Mutating a minibinder against a YchJ-like domain

Target, the YchJ-like middle NTF2-like domain-containing protein from a Rhodospirillaceae bacterium: MNGCPCGSGAVIEVCCGPIVDGKVLALTAEALMRSRYTAFVLGDLVHIERTYAQEKRELGKTSSFERDIEWVKLEILDKVGGGKEAATGIVEFAAHYQLNGRKGVHHERSNFRRDRGCWVYVDGECLENVQVANIKIGRNALCPCGSGTKFKKCCGK

Starting binder, 75 residues: QIKYFEITVRDPKGEEASFIVKVNLDESSQLVKAFFGDKKINLHAFPSEDGKKLYAIPFSFGSPFKYEVETKLLN

This is the structural model for those sequences.
């Protein structure tokens, strides 16, 4: 039996498949989220772009990183609003993946809304441990590794 | 067990930004938030077993990613 990648327990043909193919609209924010996850698993970039809030879309070629990720499992952790009658919704989820044999989790709390009756993904906040990377390091500055030596003579060689 | 990498991110228009990240080889993955102008970019970073390479993936669940990423081991 070929269960839907989204982990709903149903086969894809009666779960995410029709939504990804554009035959059926997602009725809830959760259904849209599951369909977008399934589209990432299948590499269906049309569905992903089509269901992204129009003002958020960017022009350009798709990054190659999506070809390197193996998606393992989706967990829906929380839902706020997003029902069949709602105008907005929040879905919190964990998407488990592997990259080059290493495990990772993308944990996001995502905002959804209806545009002309259709659910779209708007944005989200990643809830994982975070480094803020914004360092400009002069060659003579102390190395960020904590060695006590200048960057140019340590990590900057 | 700590390595430092320079990450360069290039957008579809060819604009680049570079920053340095500290990687703990004992962790399986790390989320790095980087700034590209006013945009926040989420990168999932995975060191290789020997710590000589970093696989850093710009990820957005919003749209297909439109950024290229290069990494360089600093030490």
């Amino acid at each position: 039996m070929n269960g839907c990648p989204c982990g709903s327990g149903a086969v894809i043909e009666v779960c995410c498949g029709p939504i990804v193919d554009g035959k059926v609209l997602a009725l809830t924010a959760e259904a849209l989220m599951r369909s977008r996850y399934t589209a990432f698993v299948l590499g269906d970039l049309v569905h992903i772009e089509r269901t992204y809030a129009q003002e958020k879309r960017e022009l350009g070629k798709t990054s190659s990183f999506e070809r390197d990720i193996e998606w393992v499992k989706l967990e829906i952790l929380d839902k706020v609003g997003g029902g069949k009658e709602a105008a907005t919704g929040i879905v919190e989820f964990a998407a488990h993946y592997q990259l080059n044999g290493r495990k990772g989790v993308h944990h996001e709390r995502s905002n959804f809304r209806r545009d002309r009756g259709c659910w779209v993904y708007v944005d989200g906040e990643c809830l994982e441990n975070v480094q803020v990377a914004n360092i400009k390091i002069g060659r003579n500055a102390l190395c960020p590794c904590g060695s006590g030596t200048k960057f140019k003579k340590c990590c900057g060689k | 067990q700590i390595k430092y990498f320079e990450i360069t991110v290039r957008d579809p228009k060819g604009e680049e930004a570079s920053f340095i990240v500290k990687v703990n080889l004992d962790e399986s993955s790390q989320l790095v938030k980087a700034f590209f102008g006013d945009k926040k970019i989420n990168l999932h970073a995975f060191p290789s077993e020997d710590g000589k390479k970093l696989y850093a993936i710009p990820f957005s669940f919003g749209s297909p990613f439109k950024y290229e990423v290069e990494t360089k081991l600093l030490n």

The site on the target included an aromatic patch (Phe40, Trp71, Phe93, His106), a strand and turn from Tyr97 to Lys103, and an extended stretch from Val130 to Ala133. All structures and outcomes here were computed, and none was measured. Each step was compared with the reference, the best design up to that point.

Step 1. On this prediction, F19Y/P64R would make binding weaker. Binder Phe19 had rested against target Ala133, and binder Pro64 had only grazed target Ile48. The variant could not be placed reliably, so the contacts offered no explanation. The starting design remained the reference.

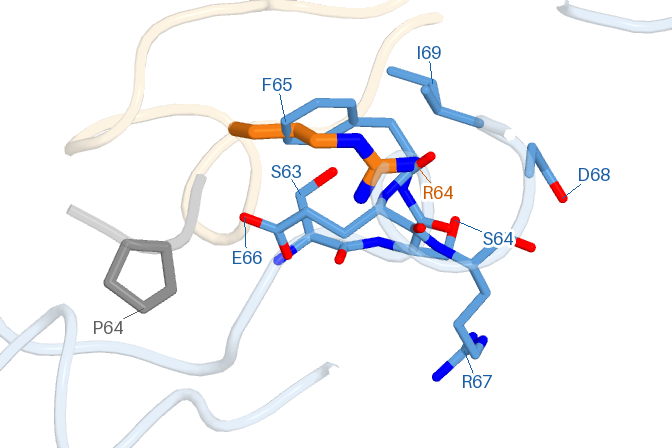
P64R laid onto the earlier pose near target Ser63 to Ile69, with the old side chain gray, the new one orange and target residues blue. Each close-up shows one of several predicted models, with close polar atoms joined by dashes; the text counts only contacts that most of the models share.

Step 2. Relative to the reference, L31M/F61R greatly weakened the predicted association. Binder Leu31 had lain against target Cys126, Glu128 and Val130, and binder Phe61 among target Met33, Phe40, Trp71, Phe93 and His106. No dependable pose emerged. Putting a charge into that largely nonpolar pocket was the likelier cause, though neither mutation was tested alone.

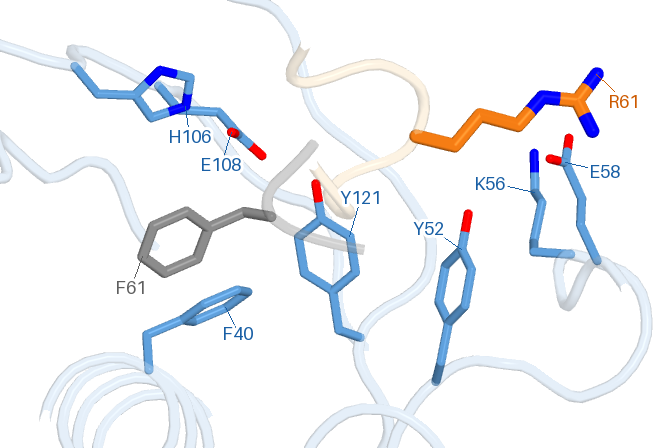
F61R laid onto the earlier pose, with target Phe40, Tyr52, His106, Glu108 and Tyr121.

Step 3. For G62M/P64F, the predicted effect on affinity was detrimental. The backbone of binder Gly62 had hydrogen-bonded to target Arg36. Replacing glycine and proline with bulky residues may have distorted this loop, but the variant's position was too uncertain to tell.

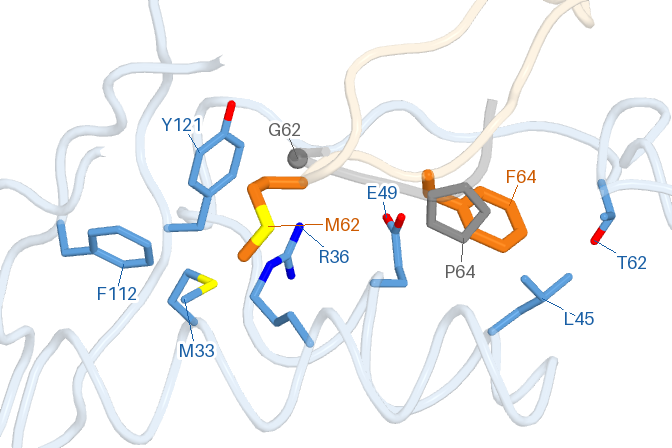
G62M/P64F with target Met33, Arg36, Leu45, Glu49 and Tyr121.

Step 4. I20F/P58L/S60E would, by the prediction, make binding weaker. Binder Ile20 had contacted target Ile137 and Phe151, while binder Pro58 and Ser60 had brushed target Phe65 and Phe40, respectively. With no trustworthy pose, the loss could not be assigned to any one mutation.

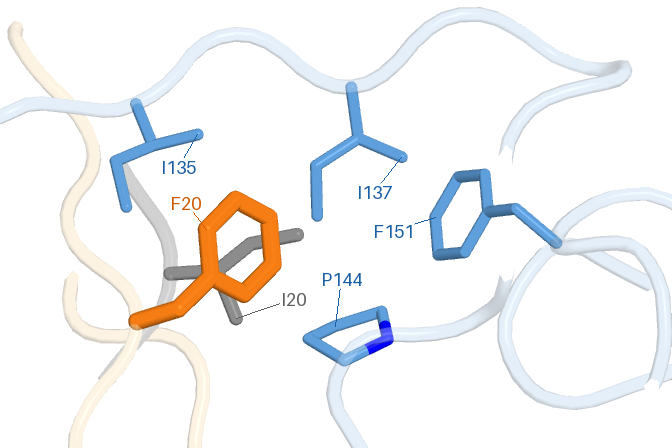
I20F with target Ile135, Ile137, Pro144 and Phe151.

Step 5. Relative to the reference, L25V/S28D/F46I strengthened the predicted association. Binder Ile46 kept phenylalanine's contacts with target Tyr97, Leu99 and Arg102. Binder Asp28 hydrogen-bonded to the backbone of target Lys103, replacing Ser28's backbone bond to target Arg102, which the backbones of binder Val25 and Ser48 now engaged. Binder Ser29 gained bonds to target Tyr97 and Lys103, while binder Gln30 lost its bond to target Gln131. The richer network around this turn plausibly explained the gain, and all three mutations were carried forward.

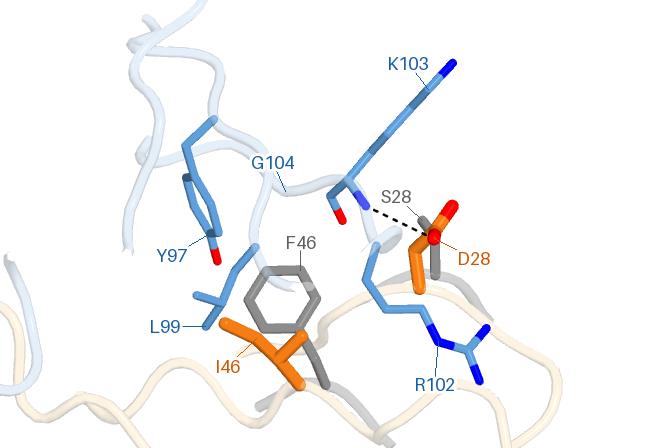
F46I and S28D with target Tyr97, Leu99, Arg102 and Lys103.

Step 6. For E49L, the expected effect on affinity was beneficial. Binder Glu49 had only skimmed the target's turn, whereas leucine settled against target Gly101 and Arg102. A nonpolar side chain probably suited the exposed backbone and the aliphatic part of the arginine. Binder Phe35 also gained contact with target Val132 and Asn134. This variant became the reference.

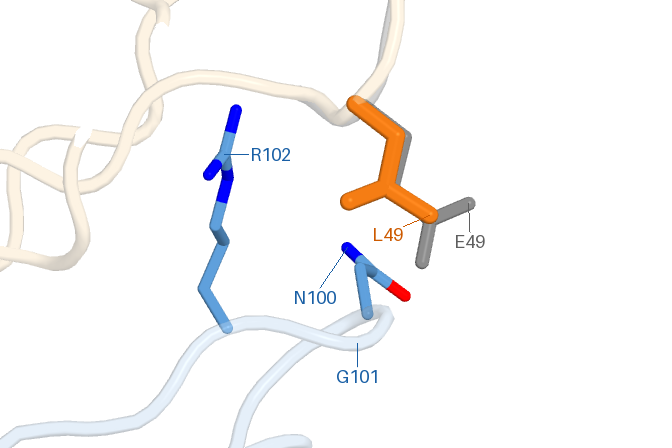
E49L with target Asn100, Gly101 and Arg102.

Step 7. On this prediction, S63Q would leave binding about the same. Binder Gln63 lay against target Tyr52 as serine had, so its extra length found no new partner. A few contacts elsewhere lapsed, and the mutation was not kept.

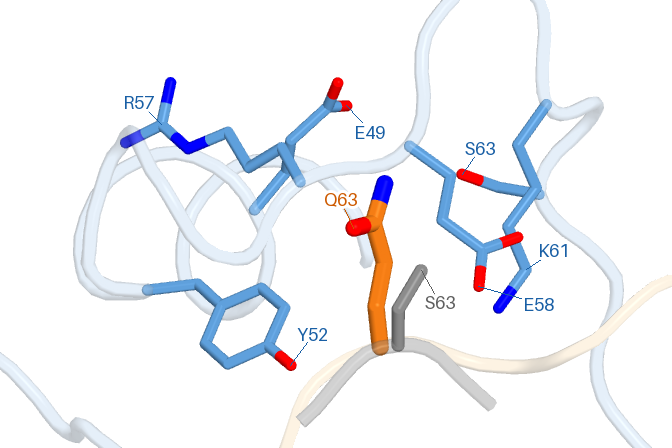
S63Q with target Glu49, Tyr52, Arg57 and Glu58.

Step 8. Relative to the reference, F59R weakened the modelled association. Binder Phe59 had contacted target Phe40, Trp71 and His106, and arginine retained only His106. A flexible, charged side chain was apparently a poor substitute for a nonpolar ring in this aromatic patch.

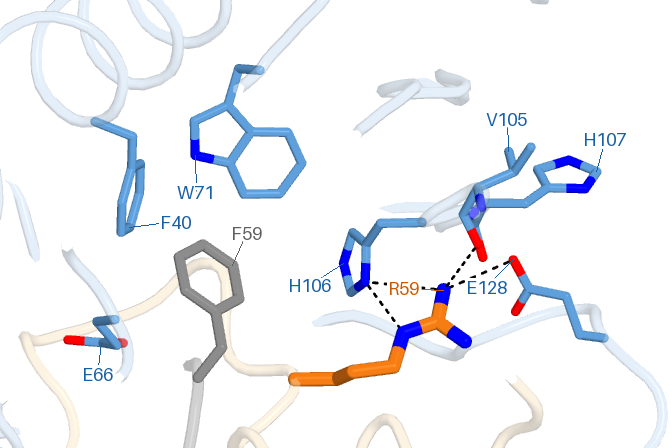
F59R with target Phe40, Trp71 and His106.

Step 9. For Q30Y, the predicted effect on affinity was detrimental. Binder Gln30 had made only slight contact with target Gln131, and tyrosine reached target Val132. However, binder Lys22 lost its backbone bond to target Gln131, Ser29 its bond to target Tyr97, and Phe19 its contact with target Ala133. The ring may have unsettled its neighbors, costing more than it added.

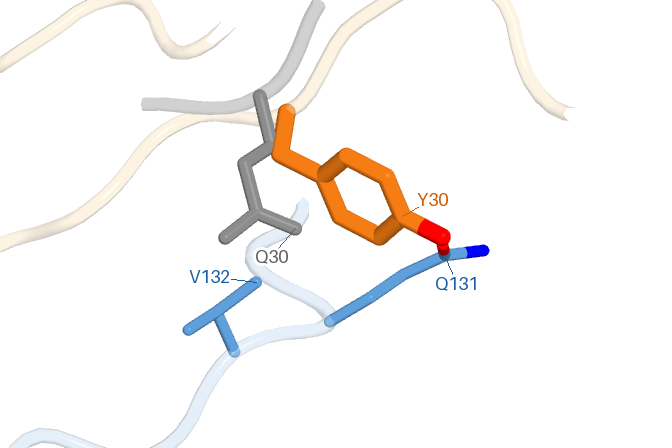
Q30Y with target Gln131 and Val132.

Step 10. K33E/K66A/L74P would, on this prediction, make binding much weaker. Binder Glu33 kept lysine's backbone pairing with target Gln131 and Ala133. Binder Ala66 gave up the salt bridge to target Glu58, and binder Pro74 lost leucine's contact with target Cys155. The pose shifted, and the bonds from binder Asp28 and Ser29 side chains to target Lys103 disappeared. The damage could not be divided among the mutations.

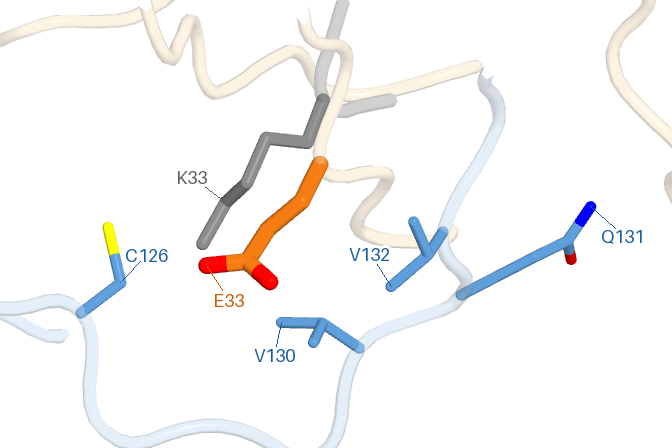
K33E with target Cys126, Val130, Gln131 and Val132.

Step 11. Relative to the reference, D28E did not appreciably alter the predicted association. Binder Glu28 rested against target Lys103 and hydrogen-bonded to its backbone, as aspartate had. Either acid seemed able to do this job, and Asp28 stayed.

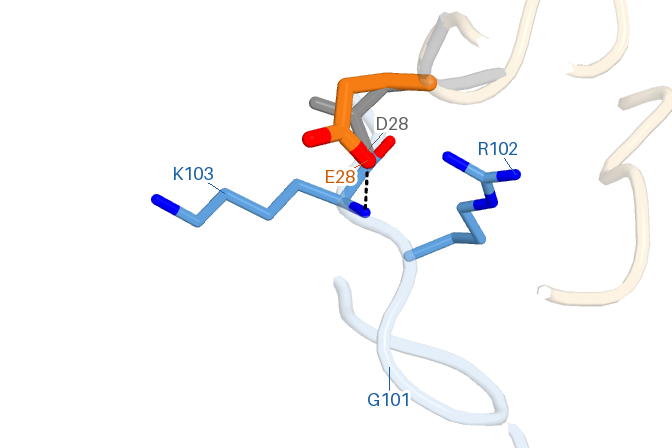
D28E with target Gly101, Arg102 and Lys103.

Step 12. For F59Y/K66E, the expected effect on affinity was detrimental. Binder Tyr59 left target Phe40 and Trp71, kept His106 and hydrogen-bonded to the backbone of target His107. Binder Glu66 traded the salt bridge with target Glu58 for a hydrogen bond to target Tyr52. The departure from the aromatic patch echoed step 8, but the charge reversal could also have been responsible.

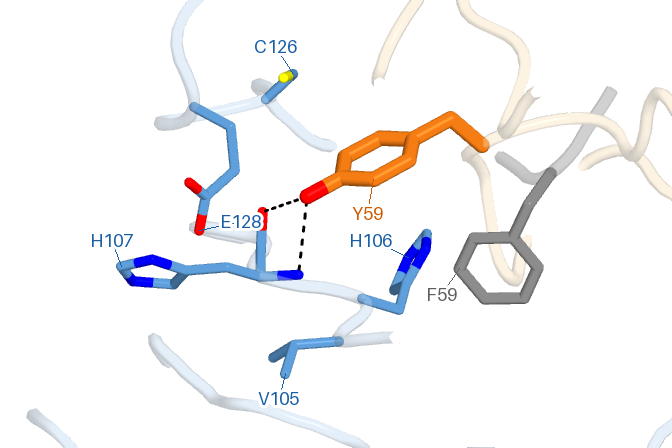
F59Y, with the old binder laid onto the new pose, near target His106, His107 and Cys126.

Step 13. On this prediction, S63Q/F65P would make binding stronger. Binder Gln63 kept the contact with target Tyr52 and added a hydrogen bond to the backbone of target Glu58. Binder Pro65 made no lasting contact, giving up phenylalanine's packing against target Leu45 and backbone pairing with target Thr62, while binder Pro64 now met target Phe65. Since S63Q alone had been neutral, the proline appeared necessary, perhaps stiffening the loop in a shape that positioned its neighbors. Both mutations entered the reference.

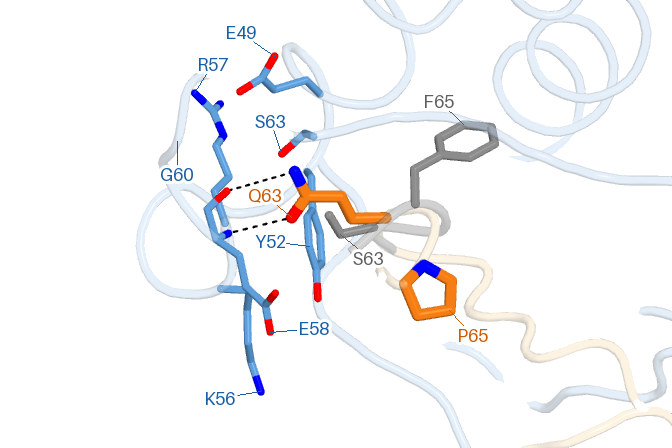
S63Q/F65P with target Glu49, Tyr52, Lys56 and Glu58.

Step 14. Relative to the reference, L31H/H44L/I57W greatly weakened the predicted association. Binder His31 added contacts with target His106 and Cys126, and binder Trp57 extended from target Ile69 to Phe65 and Glu66. Binder Leu44 still touched target Tyr97 but could not form histidine's hydrogen bonds to it and to target His106. Binder Pro64 also lost target Phe40 and Phe65. The missing polar bonds were a plausible cause, though crowding by the new rings could not be excluded.

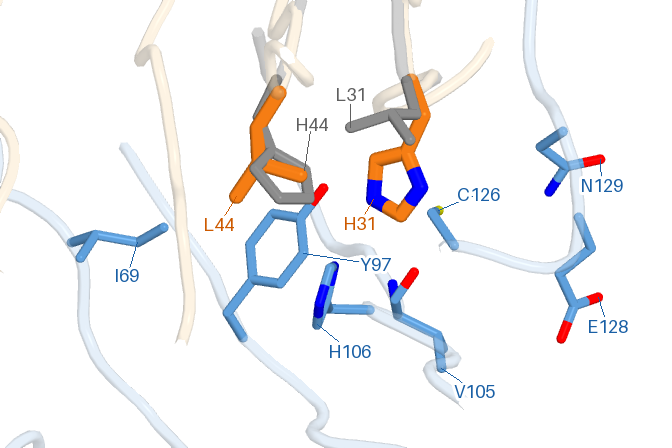
L31H and H44L with target Tyr97, His106, Cys126 and Asn129.

Step 15. For K22L/L49A/F61Y, the predicted effect on affinity was strongly detrimental. Binder Leu22 lost the backbone bond to target Gln131, and binder Ala49 gave up most of the packing gained in step 6. Binder Tyr61 kept phenylalanine's contacts and added hydrogen bonds to the backbones of target Met33 and Tyr37. The visible losses were therefore at positions 22 and 49, although burying a hydroxyl might have carried its own cost.

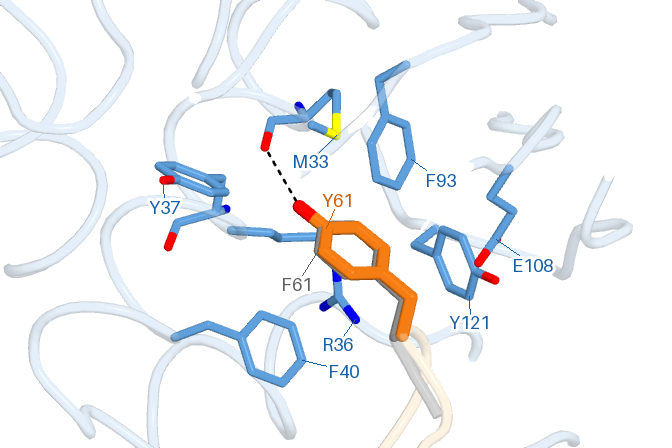
F61Y with target Met33, Arg36, Tyr37, Phe40, Phe93 and Tyr121.

Step 16. E27R/I57M would, by the prediction, make binding weaker. Binder Arg27 kept the backbone bond to target Arg102, and binder Met57 added target Glu66 to the existing contact with Ile69. Binder Leu49 lost target Gly101, and binder Tyr55 lost target Leu99. A positive charge near target Arg102 may have loosened the grip on the turn, but it was not tested alone.

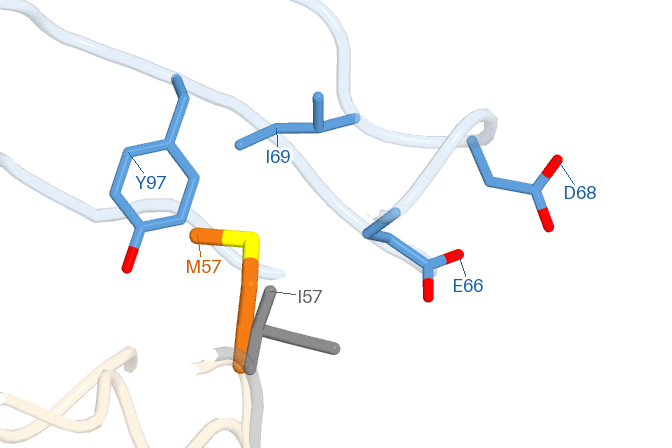
I57M with target Glu66, Asp68, Ile69 and Tyr97.

Step 17. Relative to the reference, A45V left the modelled association essentially unchanged. Neither alanine nor valine at binder position 45 made persistent contact with the target, which probably explained the tolerance. It was not kept.

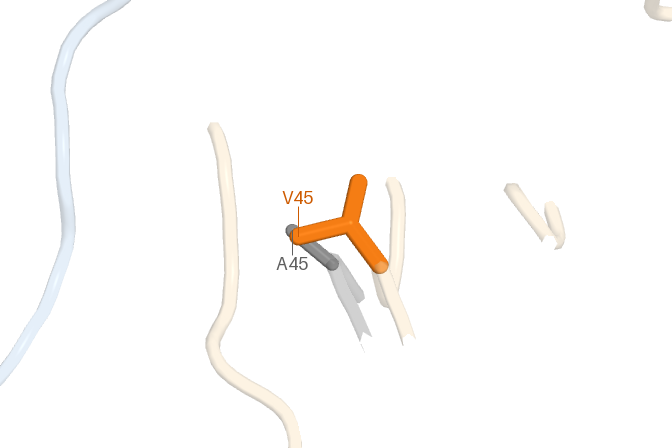
A45V, with no target residue close enough to be drawn.

Step 18. For F35P, little or no effect on affinity was expected. Binder Phe35 had contacted target Val132, and proline touched target Asn134 instead. The aromatic ring seemed dispensable here, but the reference stayed as it was.

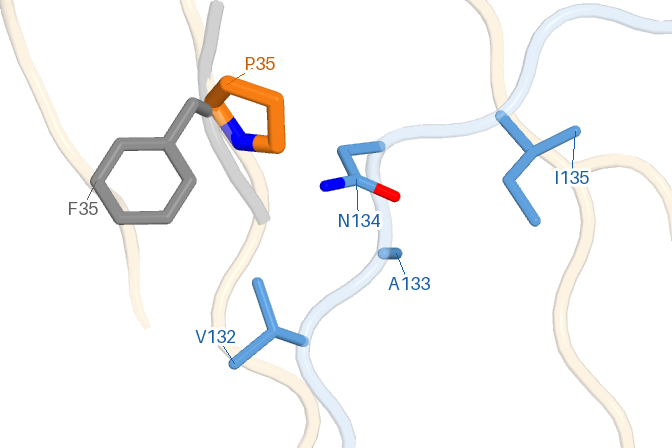
F35P with target Val132, Ala133, Asn134 and Ile135.

The best design was that of step 13, carrying L25V/S28D/F46I/E49L/S63Q/F65P. Its interface was modelled with confidence, and it was predicted to bind far better than the start.

Final binder: QIKYFEITVRDPKGEEASFIVKVNVDEDSQLVKAFFGDKKINLHAIPSLDGKKLYAIPFSFGQPPKYEVETKLLN

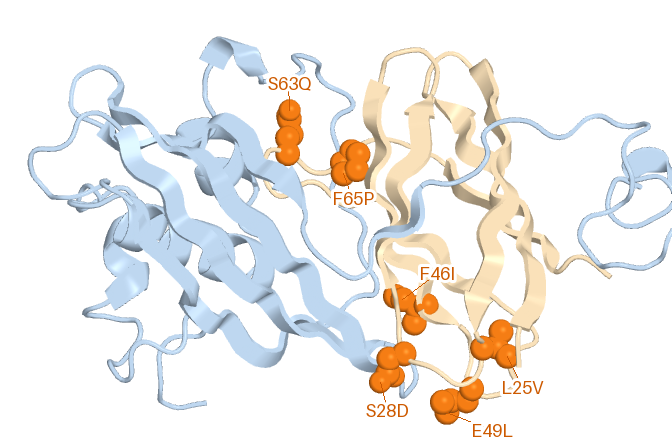
The whole final complex, target pale blue and binder pale orange, with side chains that differ from the start as orange spheres.

Against this target, the predictions favored phenylalanines at binder positions 59 and 61 to fill the aromatic patch, with the clearest evidence at 59. They favored Gly62 bonding to target Arg36, followed by Gln63, Pro64 and Pro65. Around the target's Tyr97 to Lys103 turn, they favored leucine at binder position 49, a hydrophobic residue at 46, either acid at 28, and hydrogen bonding from Ser29 and His44. Binder residues 22, 31 and 33 held target Gln131 and Ala133 through backbone bonds, while positions 35 and 45 tolerated the substitutions tried.

The predictions argued against arginine in the aromatic patch and tyrosine at binder position 30. Less certainly, because these came in combinations, they also disfavored replacing binder Pro64, removing His44's polar ring, shrinking Leu49, removing or reversing Lys66's charge, and placing a positive charge at 27.